# A nanobody against 3-isopropylmalate dehydratase

The target was a sequence from Priestia 3-isopropylmalate dehydratase, possibly a single domain of the protein.

Target sequence: MSGAISIISIIPYTYVERKIKRTQKVTIQHSKDMCLYTDNIQTENDCFHINSIFDISYKCVSKESGFLYLHTNQGMFAYTIHTDPAAFIAAYKDIKKKG

The site lay mostly on β-strands, with a short connecting loop, and mixed aromatic side chains with polar ones. The binder was a 126-residue nanobody, numbered sequentially along the chain (as was the target), not by an antibody scheme.

Starting nanobody: QVQLVESGGGPVEAGGSLRLSCAASGRTSSIGFMAWFRQAPGKEREFLSVLLWDDGKPSIADSVKGRFTMSRDPAKITVYLQMNGLKPEDTAVYYCAALDEPEGGGPLGVSQFDDWGQGTQVTVSS

Predicted starting complex, target first:
């Protein structure tokens, strides 16, 4: 939220928007960034205070993709990722340790 | 596509326990997630828990964490909601839902789930 805070870690995610235009289905893939800051994680549509996140987990679906899950007090949020999330998750855990 | 049948609801005294079941049938190979929601009278459906089918790892809403747990039986293609320490405010219709693949980039909310059961009533008396 603050403009003075530096990004601690970043991981790109994608999502698919499915639209119907007349008789044709159209699939649009978006690529966005998930940014970790000292006190929050920001995505295109959401901002999660670190205290509202209980855990971050990853499920590999293929060798090239998987789902990153944010377990929050508002439910589970799912983000499709195509890169190794280990550094992002480790950075998150370091912040949670410092409280 | 996927048929979901909930069971195990009913009346219960405050402090009591219930175990809900939701059996899936039909095109069960397209189940990626199963979830529990509830809807109290006059309220919108509330997320309770969701489970990633492949590993059975659940996420539980903060409002019921410590009291409710979710599990699965992959052989029966069934999920369970164990509800302990029930309170009158837990009175609601409880729904099971299934989802193949999330859209990504957001919450696993009511609008993403493709298949729903008919619901089972839980009524907690004081």
């Amino acid at each position: 939220m603050s403009g003075a805070i530096s990004i601690i870690s970043i991981i790109p995610y994608t999502y698919v928007e499915r639209k119907i235009k007349r008789t044709q289905k159209v699939t649009i893939q978006h690529s966005k960034d998930m940014c970790l800051y000292t006190d929050n994680i920001q995505t295109e549509n959401d901002c999660f205070h670190i205290n509202s996140i209980f855990d971050i987990s990853y499920k590999c679906v293929s060798k090239e993709s998987g789902f990153l899950y944010l377990h929050t007090n508002q439910g589970m949020f799912a983000y499709t990722i195509h890169t190794d999330p280990a550094a992002f998750i480790a950075a998150y855990k370091d912040i949670k340790k410092k409280g | 596509q996927v048929q979901l049948v909930e069971s195990g609801g009913g009346p219960v005294e405050a402090g009591g326990s219930l175990r809900l079941s939701c059996a899936a049938s039909g095109r069960t190979s397209s189940i990626g997630f199963m979830a529990w929601f509830r809807q109290a009278p006059g309220k919108e459906r509330e997320f309770l828990s969701v489970l990633l089918w492949d590993d059975g790892k659940p996420s539980i809403a903060d409002s019921v964490k410590g009291r409710f747990t979710m599990s699965r039986d992959p052989a029966k293609i069934t999920v369970y909601l164990q509800m302990n320490g029930l309170k009158p405010e837990d009175t609601a219709v409880y729904y099971c839902a299934a989802l193949d693949e999330p859209e990504g980039g957001g919450p696993l909310g009511v609008s993403q789930f493709d298949d729903w059961g008919q619901g089972t009533q839980v009524t907690v008396s004081s």

All structures and changes in binding described here were computed, and none was measured. Each mutant was built on the template, meaning the best design so far, and compared with it. The starting template had no reliable placement on the target, so its residues had no assignable contacts.

## The CDR2 and CDR3 loops

The first mutant, L52R, replaced a leucine in the binder's CDR2 with a long, positively charged side chain. The prediction classed it as roughly affinity-neutral. The pose remained uncertain, and the template was kept.

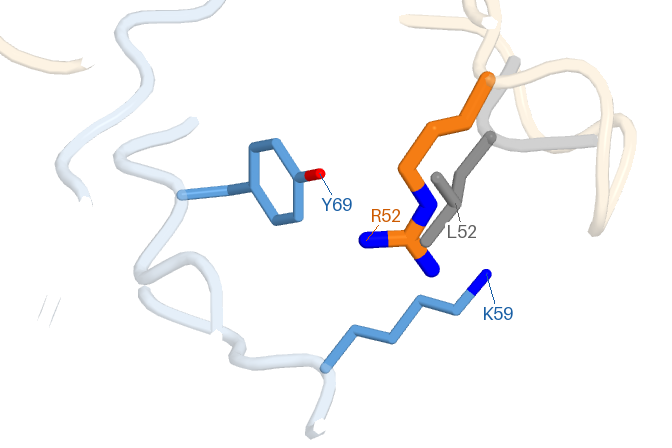
L52R near target K59 and Y69, with the old side chain in gray, the new one in orange and target residues in blue. Each close-up shows one of several predicted models, with close polar atoms joined by dashes; a bond that most other predictions lack is treated as absent in the text.

E101F exchanged an acid in CDR3 for an aromatic ring. This mutant was predicted to associate less readily than the template. With no dependable pose, the loss could not be traced to a contact.

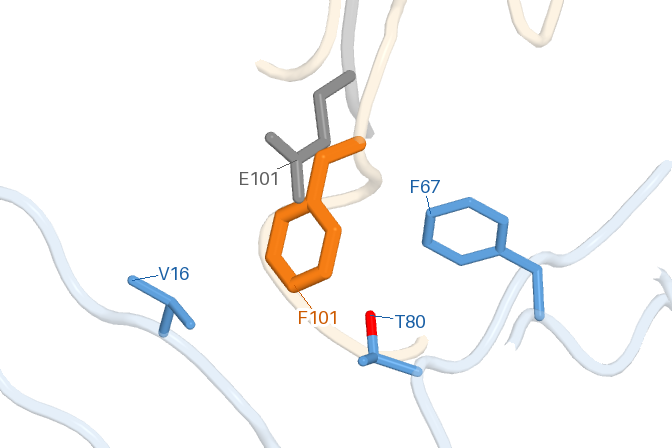
E101F with target V16, F67 and T80.

G105D put a carboxylate on a CDR3 glycine. The modelled binder held the target more loosely and still had no settled position. Lost backbone freedom or the added charge could have been responsible.

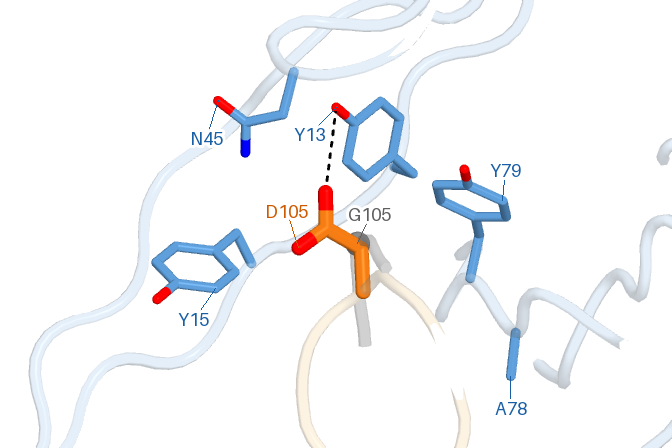
G105D with target Y13, Y15, N45, A78 and Y79.

E101W placed a bulky indole at binder position 101. This form was predicted to grip less tightly, again without a trustworthy pose. Neither aromatic helped here, which suggested that hydrophobic bulk was a poor substitute for the glutamate.

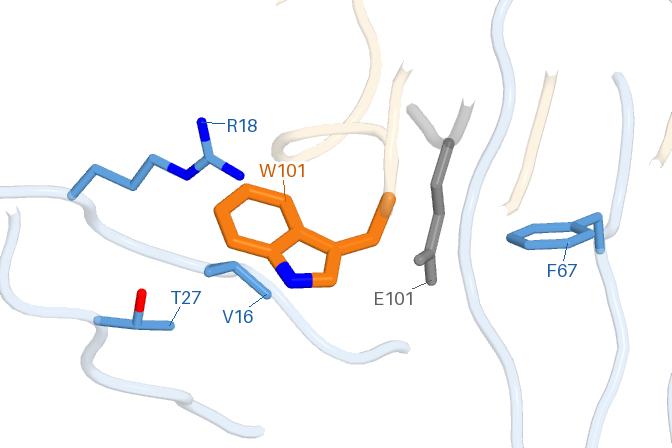
E101W with target V16, R18, T27 and F67.

K57T shortened a CDR2 lysine and removed its charge. The swap seemed to leave predicted affinity about where it was. The placement was still unresolved, and the lysine stayed.

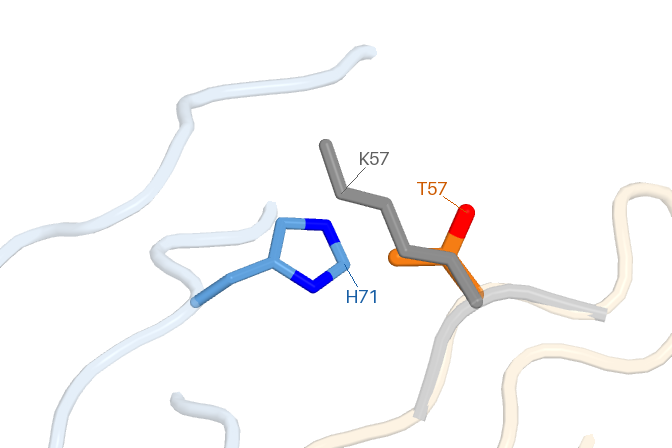
K57T near target H71, with the old binder overlaid on the new pose.

P102L freed the CDR3 backbone from a proline ring. With it introduced, computed affinity fell. Added flexibility may have been costly, but there was no reliable interface to inspect.

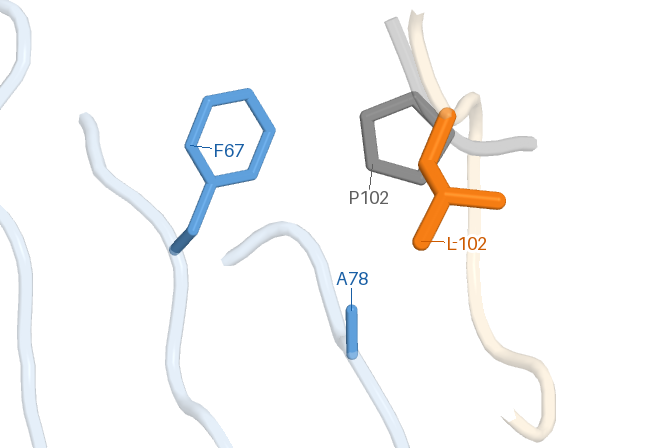
P102L with target F67 and A78.

P58M/P107H replaced one proline in CDR2 and another in CDR3, neither with known partners. The pair was predicted to enhance affinity and became the template, now with a credible pose. Binder H107 hydrogen-bonded to the backbone of target Q74 and rested against target F77, while binder M58 only grazed target H71.

Histidine plausibly suited this spot because its ring offers both a polar nitrogen and a flat packing face. Removing proline also restores a backbone NH and lets a loop take new shapes. Neither swap was tried alone, so the gain belonged to the pair.

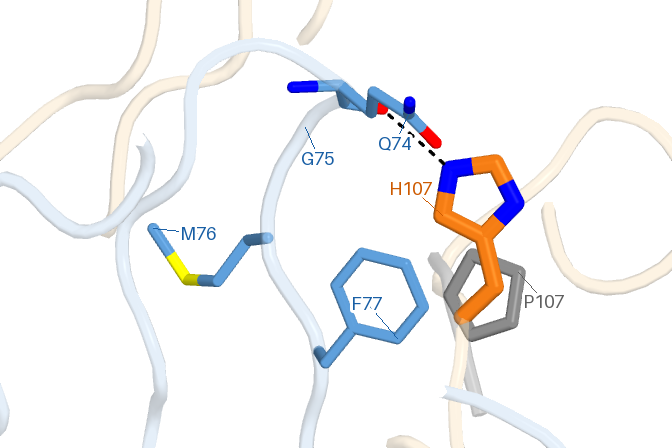
P107H beside target Q74, G75, M76 and F77.

## CDR3 along the target strand

P102R/G106I changed two CDR3 residues. Binder P102 had lain against target F67 and A78, and binder G106 had made a main-chain hydrogen bond with A78. The mutant was predicted to associate far less readily, and the pose was no longer credible. A β-branched isoleucine may have disturbed the backbone pairing, or arginine may have fitted poorly on the nonpolar patch.

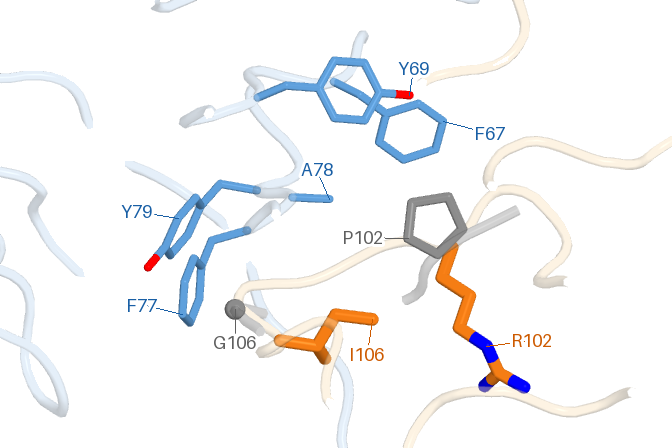
P102R/G106I with target F67, Y69, F77, A78 and Y79.

F33L/S59A/G104P touched all three CDRs. Binder F33 had packed against target Y69 and M76. Binder S59 had hydrogen-bonded to the target's T72 backbone and contacted G75, and binder G104 had paired its main chain with target T80.

After these swaps the modelled hold was far looser, with no reliable pose. Each removed something potentially useful: an aromatic face, a hydroxyl, and a flexible backbone with a free NH. Their shares of the loss could not be separated.

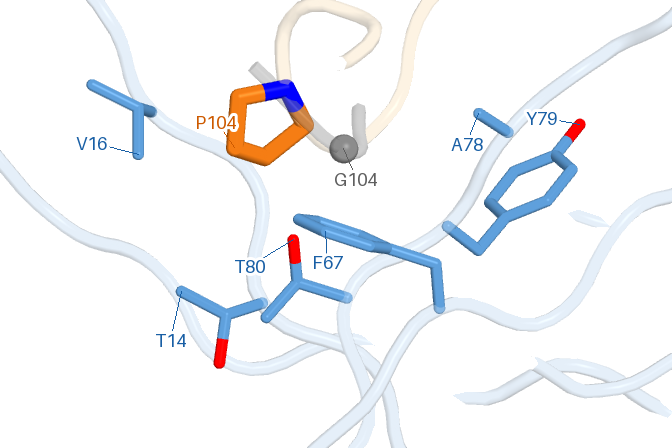
G104P with target T14, V16, F67, A78, Y79 and T80.

D55A/D100S/G105V removed two binder aspartates, neither in steady contact with the target, and added a side chain to G105, whose backbone had bonded to target A78. This form was predicted to grip more tightly and became the template.

Binder V105 lay against target Y13, Y15 and Y79, although its backbone bond to A78 was no longer seen. Binder A55 and S100 made no lasting contacts. Elsewhere, binder L52 gained target H71 and binder S59 gained target F54. A compact nonpolar group among tyrosines was a plausible benefit, but the loss of two negative charges could also have contributed.

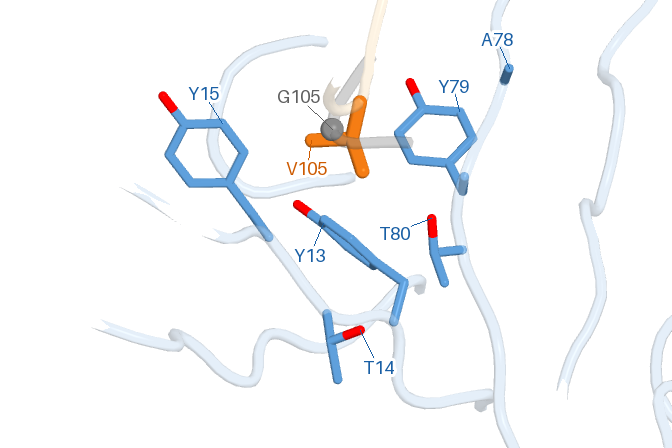
G105V with target Y13, T14, Y15, A78, Y79 and T80.

V105F enlarged the binder side chain that sat against target Y13, Y15 and Y79. It appeared to leave predicted affinity lower. Phenylalanine touched the same tyrosines, so its extra bulk brought no new partners and may have been harder to accommodate beside the strand.

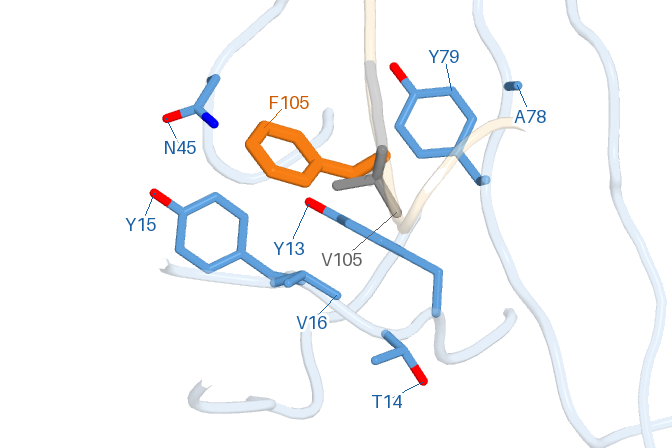
V105F with target Y13, Y15, Y79 and their neighbors.

## CDR2 and the face of the sheet

L52R was tried on the current template, where the leucine packed against target Y69, H71 and M76. With arginine introduced, predicted affinity rose, and the swap was carried forward.

Binder R52 kept Y69, gave up H71 and M76, and hydrogen-bonded to target S57 and the backbone of target Y58. Binder V105 regained its main-chain bond to target A78 but lost Y15, while binder S59 lost target G75 and binder P102 lost A78.

Arginine probably suited the position because its stem could lie along the tyrosine while its tip reached polar groups beyond. The same swap had been neutral in the starting design, suggesting that it paid off only once the binder was seated.

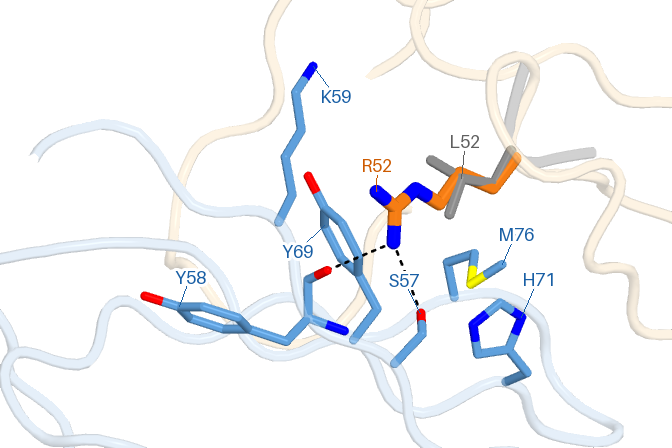
L52R with target S57, Y58, K59, Y69, H71 and M76.

S59T added a methyl group to the binder serine that contacted target F54 and T72 and bonded to the T72 backbone. The prediction classed it as affinity-reducing. Threonine kept those interactions and added target H71, and binder E101 now touched target K59 and hydrogen-bonded to target Y69. These contacts did not explain the loss, though β-branching may have strained the local fit.

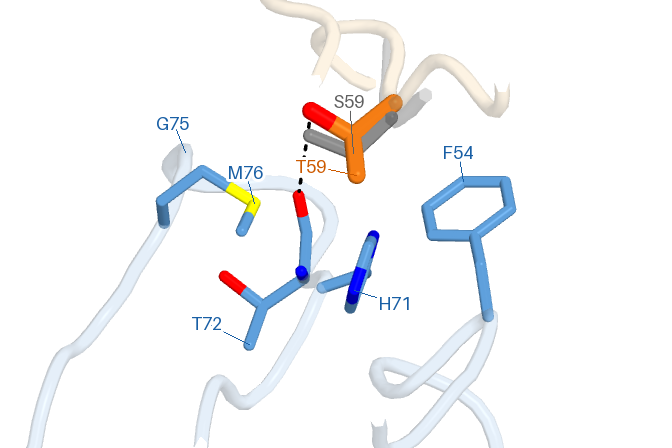
S59T with target F54, H71, T72, G75 and M76.

## Supporting positions and their neighbors at the interface

F113Y added a hydroxyl to a CDR3 ring that had no steady target contact. The mutant was predicted to associate more readily and became the template. Binder Y113 also stayed clear of the target, but framework residue I60 gained a contact with target F54. Any benefit was presumably indirect, perhaps through the way CDR3 sat on the nanobody.

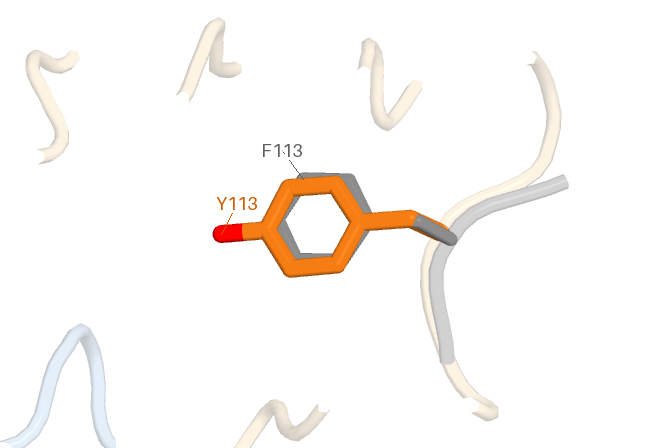
F113Y, with no target residue close enough to be drawn.

K57I/M58P/V105Y altered both loops. Binder K57 had rested on target D55, binder M58 had brushed target F54, and binder V105 had paired its backbone with target A78. The modelled binder held on far more loosely and adopted a different pose.

Binder I57 and P58 made no stable contacts, and Y105 only skimmed target V16. The result agreed with the earlier cost of an aromatic at 105, but restoring the proline or removing a lysine beside an acid could have mattered as much.

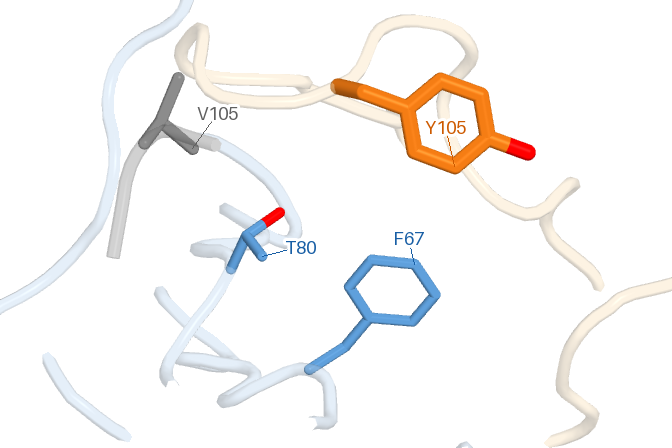
V105Y near target F67 and T80, with the old binder overlaid on the new pose.

L99I moved the branch point of a CDR3 side chain that made no persistent target contact. This form was predicted to grip about as tightly as the template, which was retained. Isoleucine did not engage the target either, consistent with a conservative change away from the interface.

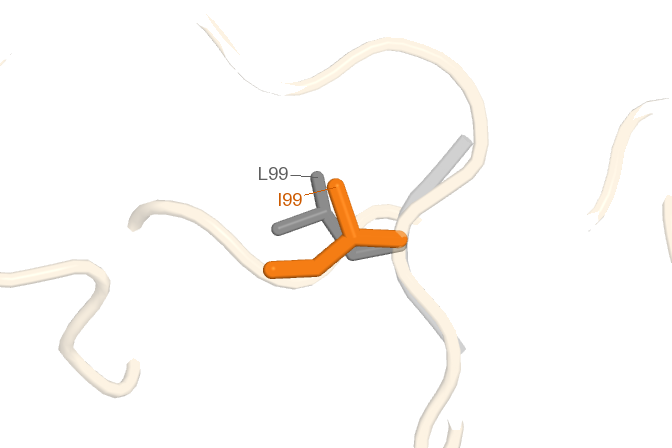
L99I, with no target residue near enough to be shown.

R52M/H107G replaced two polar binder side chains. R52 had bonded to target S57 and the Y58 backbone and lain on Y69, while H107 had bonded to the target's Q74 backbone and packed against F77. The pair left predicted affinity far lower and the placement uncertain. Methionine could not reproduce arginine's hydrogen bonds, and glycine had no ring to offer, so two anchors were probably lost together.

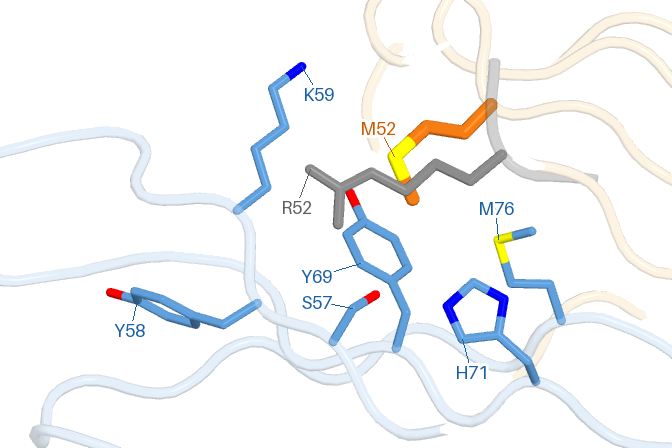
R52M with target S57, Y58, K59, Y69, H71 and M76.

G106D/L108A changed the residues flanking binder H107. G106 had paired its main chain with target A78. L108 had done the same with target M76 while its side chain covered M76 and A78. With both swaps introduced, computed affinity fell steeply and no dependable pose remained. Aspartate may have disrupted the pairing, and alanine would have removed much of the nonpolar cover, though neither was tested alone.

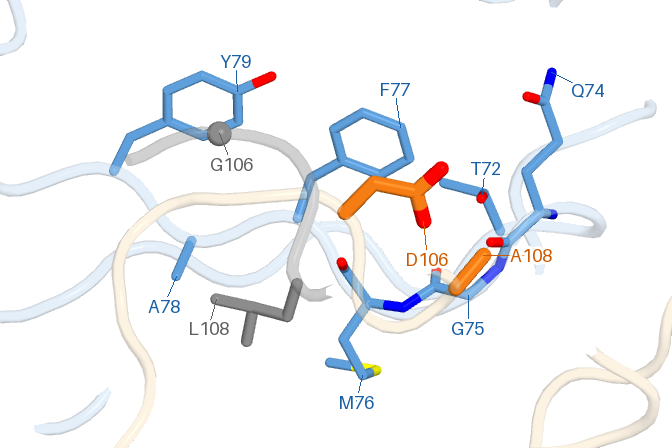
G106D/L108A along target T72 and Q74 through Y79, with the mutant overlaid on the earlier design's pose.

## The complex and what the target asks of a binder

The best design was the template established by F113Y, carrying L52R/D55A/P58M/D100S/G105V/P107H/F113Y. It was predicted to bind far better than the starting nanobody, with a confidently modelled interface.

Final nanobody: QVQLVESGGGPVEAGGSLRLSCAASGRTSSIGFMAWFRQAPGKEREFLSVLRWDAGKMSIADSVKGRFTMSRDPAKITVYLQMNGLKPEDTAVYYCAALSEPEGVGHLGVSQYDDWGQGTQVTVSS

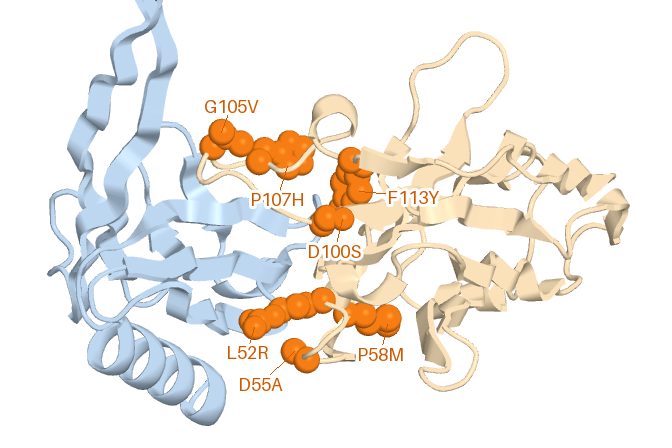
The final complex, with the target in pale blue, the binder in pale orange and side chains that differ from the start as orange spheres.

The predictions favored a CDR3 that paired with the target's strand, with binder V105 and G106 bonding to the backbone of A78 and binder L108 to that of M76. The preferred side chains were compact and nonpolar at 105, absent at 106, a hydrogen-bonding ring at 107 for target Q74 and F77, and aliphatic at 108. Support for the individual choices at 106 to 108 came from contacts and combined swaps.

On the neighboring surface, the models favored arginine at binder 52, reaching across target Y69 to S57 and Y58, and a small hydroxyl side chain at 59 for the T72 backbone. Binder F33, V50 and P102 supplied nonpolar packing around target Y69, G75 and M76, and binder K57 lay against target D55. The framework also took part, with F47 on the target's N73 to G75 loop, I60 on F54, and D62 hydrogen-bonded to N73. Away from the target, tyrosine was preferred to phenylalanine at 113.

The predictions argued against aromatics at binder 105 and threonine at 59 and, in the unseated starting design, against aromatics at 101, leucine at 102 and aspartate at 105. The largest predicted losses all came from combined swaps that altered the CDR3 segment running along the target strand, making that backbone pairing the feature most worth protecting.